# Minibinder substitutions against a clostridial dephospho-CoA kinase

Target, dephospho-CoA kinase from Clostridia: MLVIGLTGGIASGKSTVSRYLRERGAVIIDADALAKELVARGTPAWQEIVAFFGSQVLDEAGNIDRKRLGQIIFVDPQARTKLNSIVHPKVIEATKKRIRELKDNDNVPLIVVDAPLLIEAGMTDLVDEVWVVAVPVQEQLNRLMFRDKLSQEEAIKRIHSQMPLEEKLTYADRIIDNSGSVEETLEILDALWKEIVHDTEK

Starting design, a 77-residue minibinder: MDEFEKLKKELLKKFKEITGIEYTEKELEELLEKYGFKDGKIIEPNPEIYKLSKKDYKNYLIFKYLLIGMIEKIKKQ

The binder lays its third helix across the target's 134–136 and 165–179 stretches, where hydrophobic L165, L169 and I175 sit among charged E166, R174 and D177. Residues numbered above 100 here are the target's, and the rest are the binder's. All structures and binding outcomes are computed predictions, with no assay behind them. Each trial is compared with the working design, the best so far.

## L61→F and I62→L

These helix 3 neighbors both meet the target: L61 rests on I175 and D177, and I62 on L169. Computationally, the variant binds less well than the working design. It has no reliable placement, so its contacts are unknown. Both residues stay hydrophobic, which suggests that shape matters here.

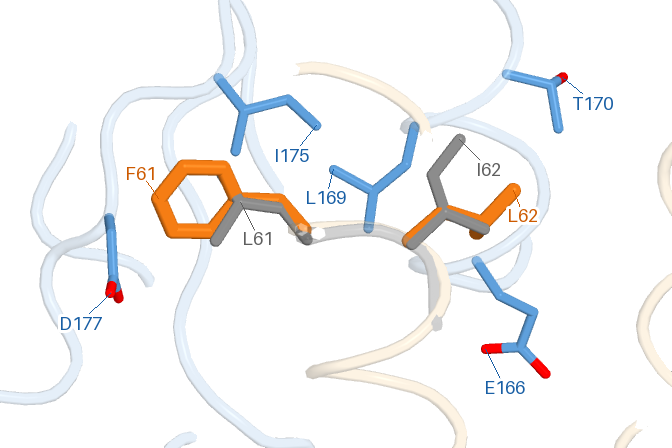
L61→F and I62→L near target L169, I175 and D177, with old side chains gray, new ones orange and target residues blue. The close-ups each come from a single predicted structure, whose polar contacts are dashed; the description keeps to bonds found in a majority of the models.

## F37→I, N59→I and E72→K

Loop residue F37 and helix 3 residue N59 make no lasting target contact, while E72 grazes Q138. These substitutions would seem to leave predicted affinity far lower. The binder's position becomes uncertain, and the few original contacts do not explain why.

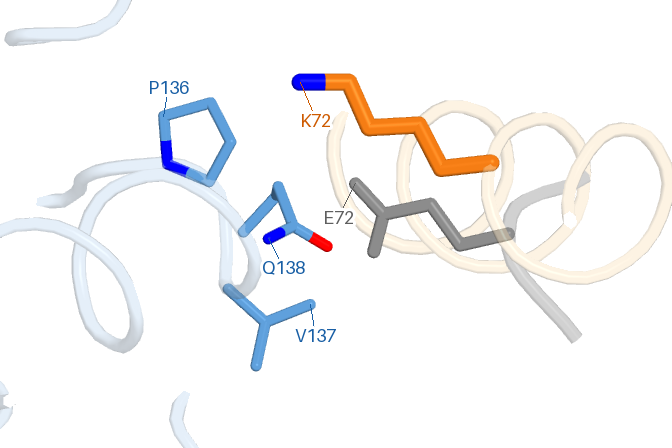
E72→K beside target P136, V137 and Q138.

## Y57→N, L61→I and Y65→K

All three lie in helix 3. Y57 brushes I175, D177 and I188, and L61 covers I175 and D177. Y65 nestles among A134, V135, P136, L165 and L169, hydrogen-bonding to D177 and the A134 backbone. Predicted binding is greatly diminished, with no dependable arrangement. Burying lysine's charge where the ring sat is a plausible cause, though not an isolated one.

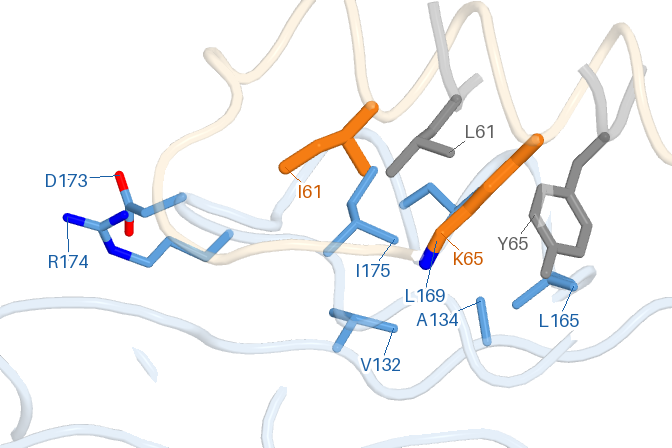
Y65→K and L61→I laid onto the earlier design's pose, near target A134, L165, L169 and I175.

## Y65→V and E72→N

Y65 fills its largely hydrophobic pocket, and E72 only skims Q138. With this pair, the binder ends up binding far worse in the prediction. No trustworthy complex emerges. Valine is probably too short for the pocket, and it has no hydroxyl for hydrogen bonding.

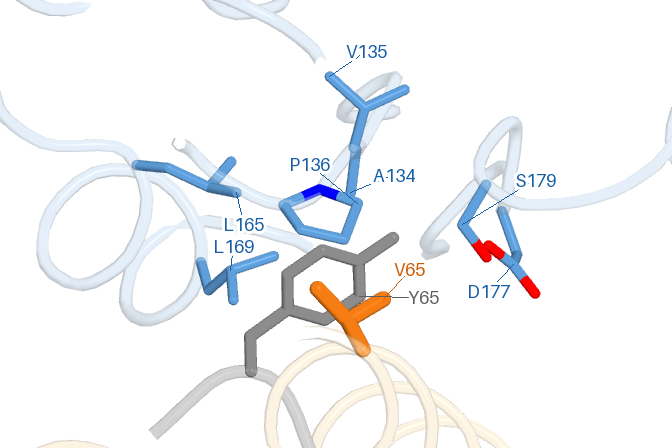
Y65→V among target A134, P136, L165, L169 and D177.

## K58→F and L61→F

In helix 3, K58 lies along T170 and I175 and hydrogen-bonds to the backbone of T170 and A172. L61 shares I175 with it. The variant is predicted to be strongly affinity-lowering and cannot be placed reliably. Phenylalanine cannot replace lysine's hydrogen bonds, and two new rings may crowd I175.

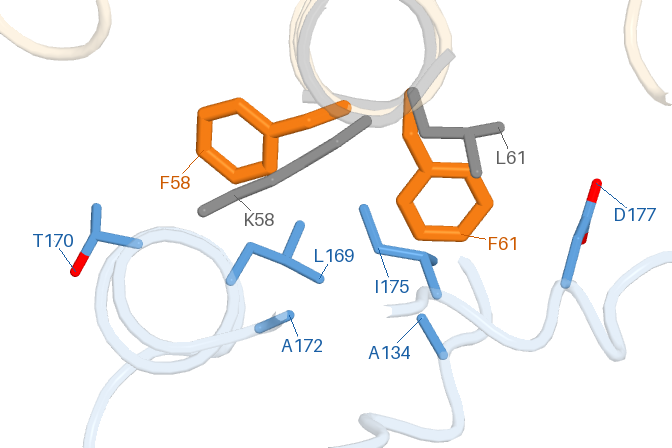
K58→F and L61→F near target T170, A172, I175 and D177.

## K54→F and Y57→F

K54, in helix 3, leans against the similarly charged R174, while Y57 lightly touches I175, D177 and I188. Computationally, this variant compares very unfavorably with the working design, and its docking is unresolved. Any relief of charge repulsion may be outweighed by losing two polar groups.

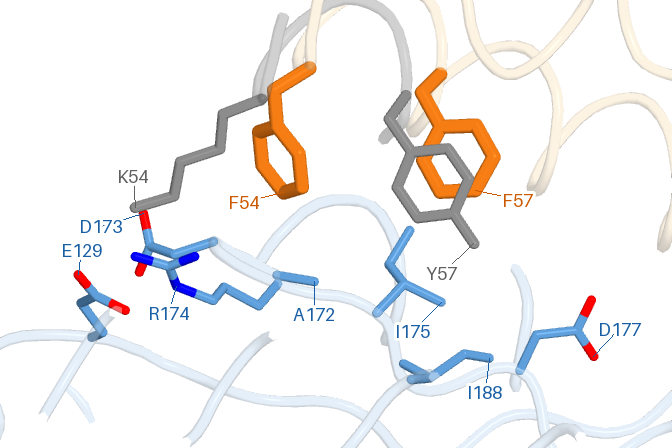
K54→F and Y57→F near target E129, R174, I175 and I188.

## I62→L and Y65→W

I62 and Y65 both touch L169, and Y65 also bonds to A134 and D177. The substitutions appear to leave predicted affinity much lower, with no clear binding position. Tryptophan is bulkier than tyrosine and lacks its hydroxyl, so aromatic character alone may not satisfy this pocket. I62→L could also contribute.

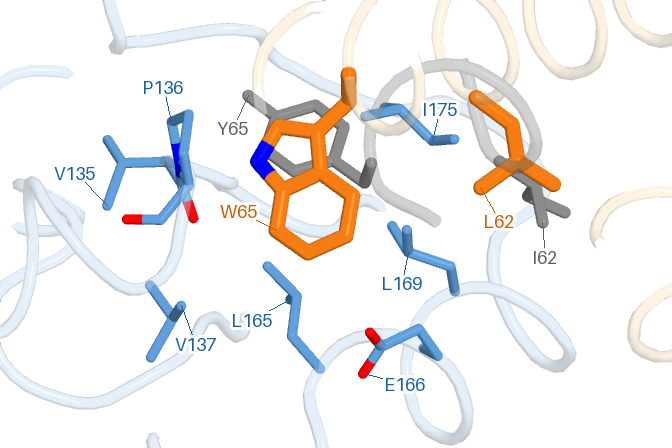
Y65→W and I62→L near target P136, L165 and L169.

## F37→I and L61→M

F37 has no persistent target contact, and L61 sits against I175 and D177. Here predicted binding is enhanced, and both substitutions enter the working design. I37 still makes no steady contact, while M61 keeps leucine's partners. Elsewhere, Y50 reaches I188 and K76 hydrogen-bonds to Q138. Flexible, unbranched methionine may settle more easily against the target strand, although F37→I could share the credit.

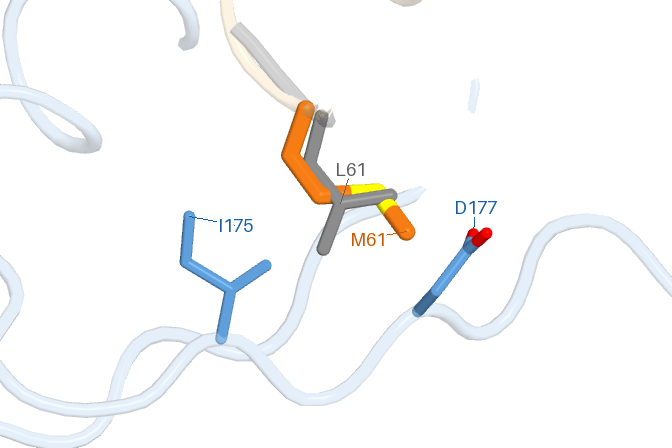
L61→M against target I175 and D177.

## Y57→W and I62→V

In the new working design, Y57 touches I175 and hydrogen-bonds to its backbone, while I62 contacts L169 and T170. With these substitutions, the binder is expected to bind far worse. Its placement is unreliable. Valine may leave a gap over L169, but the two effects cannot be separated.

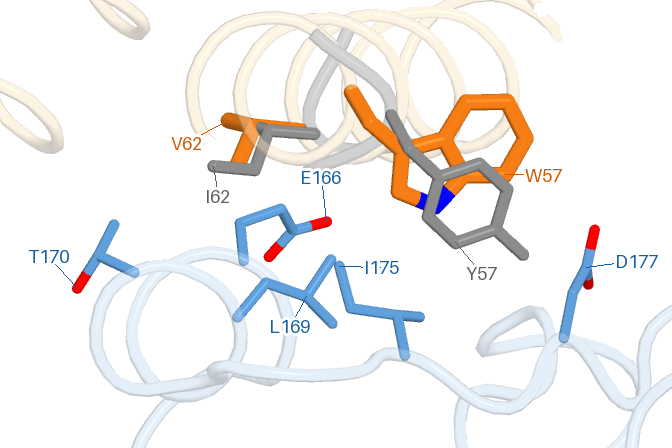
I62→V and Y57→W near target L169, T170 and I175.

## K54→M and I62→F

K54 now forms a salt bridge with E129 while remaining near R174, and I62 spans L169 and T170. The variant is predicted to lower affinity sharply and has no settled position. Methionine cannot form the salt bridge, and phenylalanine may be too large for isoleucine's space.

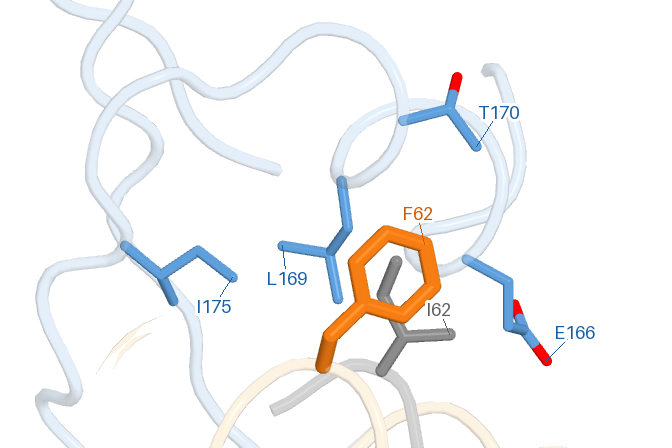
I62→F near target E166, L169, T170 and I175.

## I18→Y and Y50→I

I18, in helix 1, touches E166, and loop residue Y50 touches I188. Computationally, the variant binds comparably to the working design, and it is not carried forward. Y18 spreads across E166, E167 and T170, while I50 loses hold of I188. The changes may offset each other, or both positions may simply be tolerant.

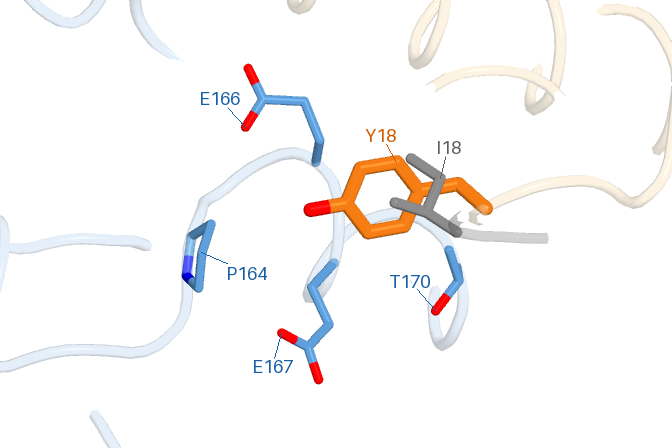
I18→Y beside target E166, E167 and T170.

## D56→N, Y57→W and G69→V

Within helix 3, D56 and G69 have no stable target contact, while Y57 bonds to the I175 backbone. These substitutions would seem to leave predicted affinity far lower, and the model cannot place the binder with assurance. The contacts offer no explanation, though valine might need room that glycine leaves free.

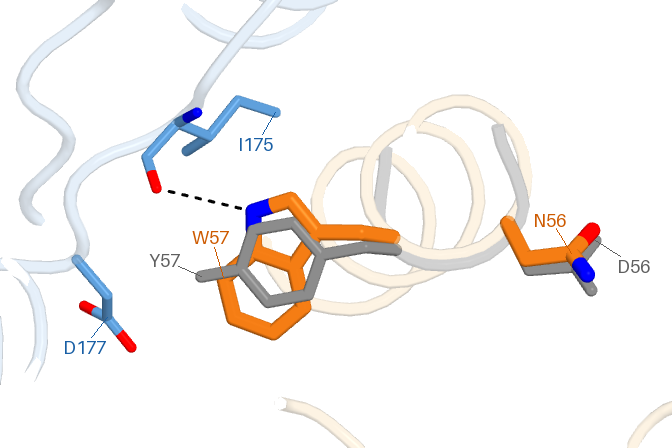
Y57→W and D56→N near target I175 and D177.

## Y57→E and L66→Q

Y57 rests on I175 and bonds to its backbone, while L66, further along helix 3, meets E166. Predicted binding is essentially unaffected, so the working design stands. E57 forms a salt bridge with R174, and Q66 only grazes E166. Binder residues I42, E44 and P45 gain contacts, while I18, K58 and I62 each lose one. The new charge pair may help compensate for lost packing.

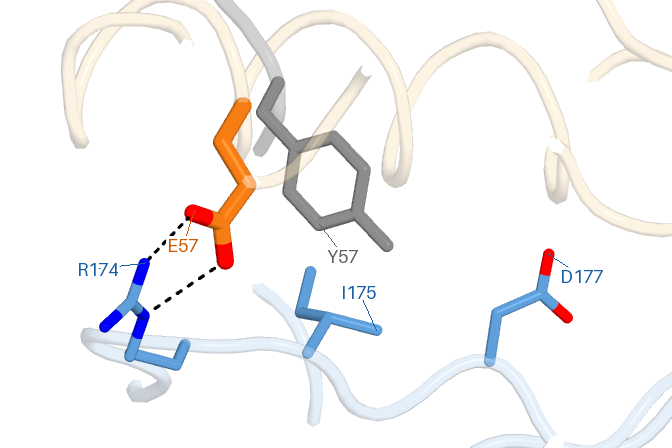
Y57→E near target R174, I175 and D177.

## I18→L, P45→K and Y50→R

I18 touches E166, and in the loop P45 skims E184 while Y50 contacts I188. With these changes, the binder ends up with better predicted binding, and all three are kept. L18 reaches both E166 and E167, K45 lies against E184, and R50 has no steady partner. Added positive charge may suit this acidic surface, though neither new charge forms a salt bridge and no substitution is tested alone.

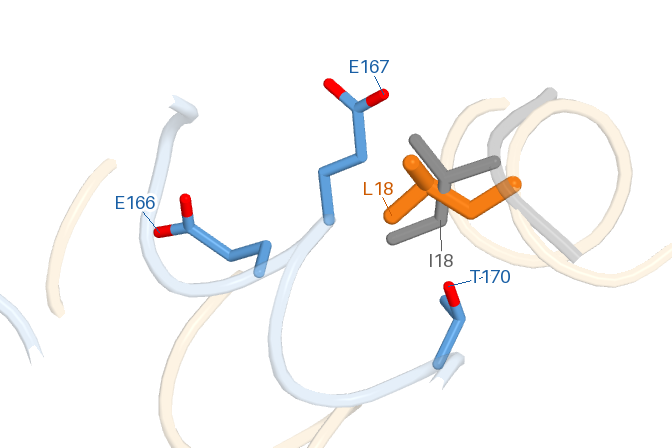
I18→L beside target E166, E167 and T170.

## E48→D and Y57→W

Loop residue E48 makes no lasting contact, and Y57 now simply rests against I175. The variant is predicted to be affinity-enhancing and becomes the working design. D48 still has no steady partner, but W57 hydrogen-bonds to the I175 backbone and reaches I188 and L192. I49 gains I188 and K58 gains A172, while L18 loses E167 and I62 loses T170.

The indole plausibly suits this spot by pairing a hydrogen-bond donor with a broad hydrophobic face. Y57→W also appears in two much poorer variants, so either its companions there were responsible or its benefit depends on the surrounding sequence.

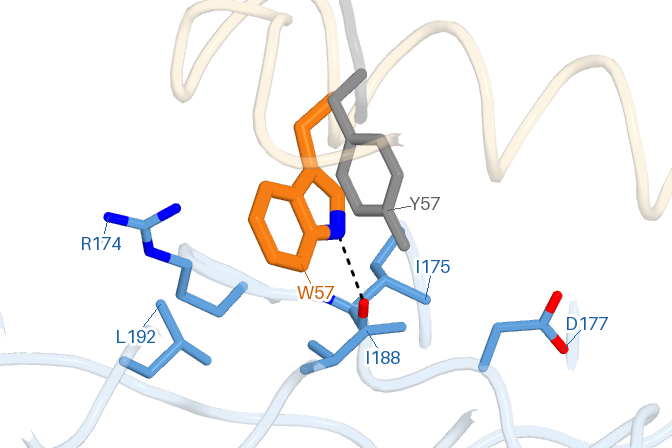
Y57→W near target I175, I188 and L192.

## M61→N and L66→A

M61 covers I175 and D177, and L66 lies against E166. Computationally, the variant binds far less well than the working design and is dropped. N61 retains only I175, and A66 scarcely reaches E166. W57 loses L192 and K58 loses A172, despite a new K14 salt bridge to E166 and an I49 contact with L192. The shorter side chains probably loosen helix 3. Since an earlier variant tolerated glutamine at 66, M61→N is the likelier cause, though alanine may also cost something.

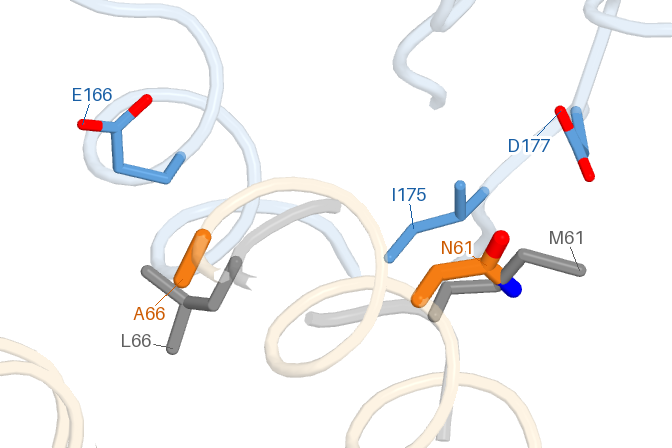
M61→N and L66→A near target E166, I175 and D177.

## The final design

The best design overall carries I18→L, F37→I, P45→K, E48→D, Y50→R, Y57→W and L61→M. It is predicted to bind far better than the start, with a confidently modelled interface.

Final sequence: MDEFEKLKKELLKKFKELTGIEYTEKELEELLEKYGIKDGKIIEKNPDIRKLSKKDWKNYMIFKYLLIGMIEKIKKQ

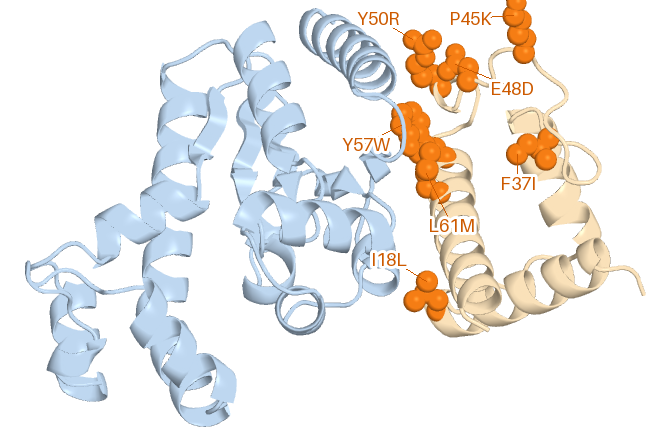
The final complex, with the target pale blue, the binder pale orange and side chains that differ from the start as orange spheres.

## What the target wants

The predictions favor an interface carried by helix 3. At its center, Y65 fills the pocket lined by P136, L165 and L169 and bonds to A134 and D177. Around it, they favor isoleucine at 62 against L169, flexible hydrophobic methionine at 61 over I175 and, in the final sequence context, tryptophan at 57 reaching I188 and L192. Lysines supply polar anchors: K54 pairs with E129, K58 bonds to the T170 and A172 backbone, and K64, never varied, engages D177 and S179. Positions 18 and 50 look more permissive.

The predictions disfavor replacing Y65 or I62, swapping K54 or K58 for hydrophobic residues, and putting phenylalanine, isoleucine or asparagine at 61. Every trial combines substitutions, so these preferences for individual positions remain inferences.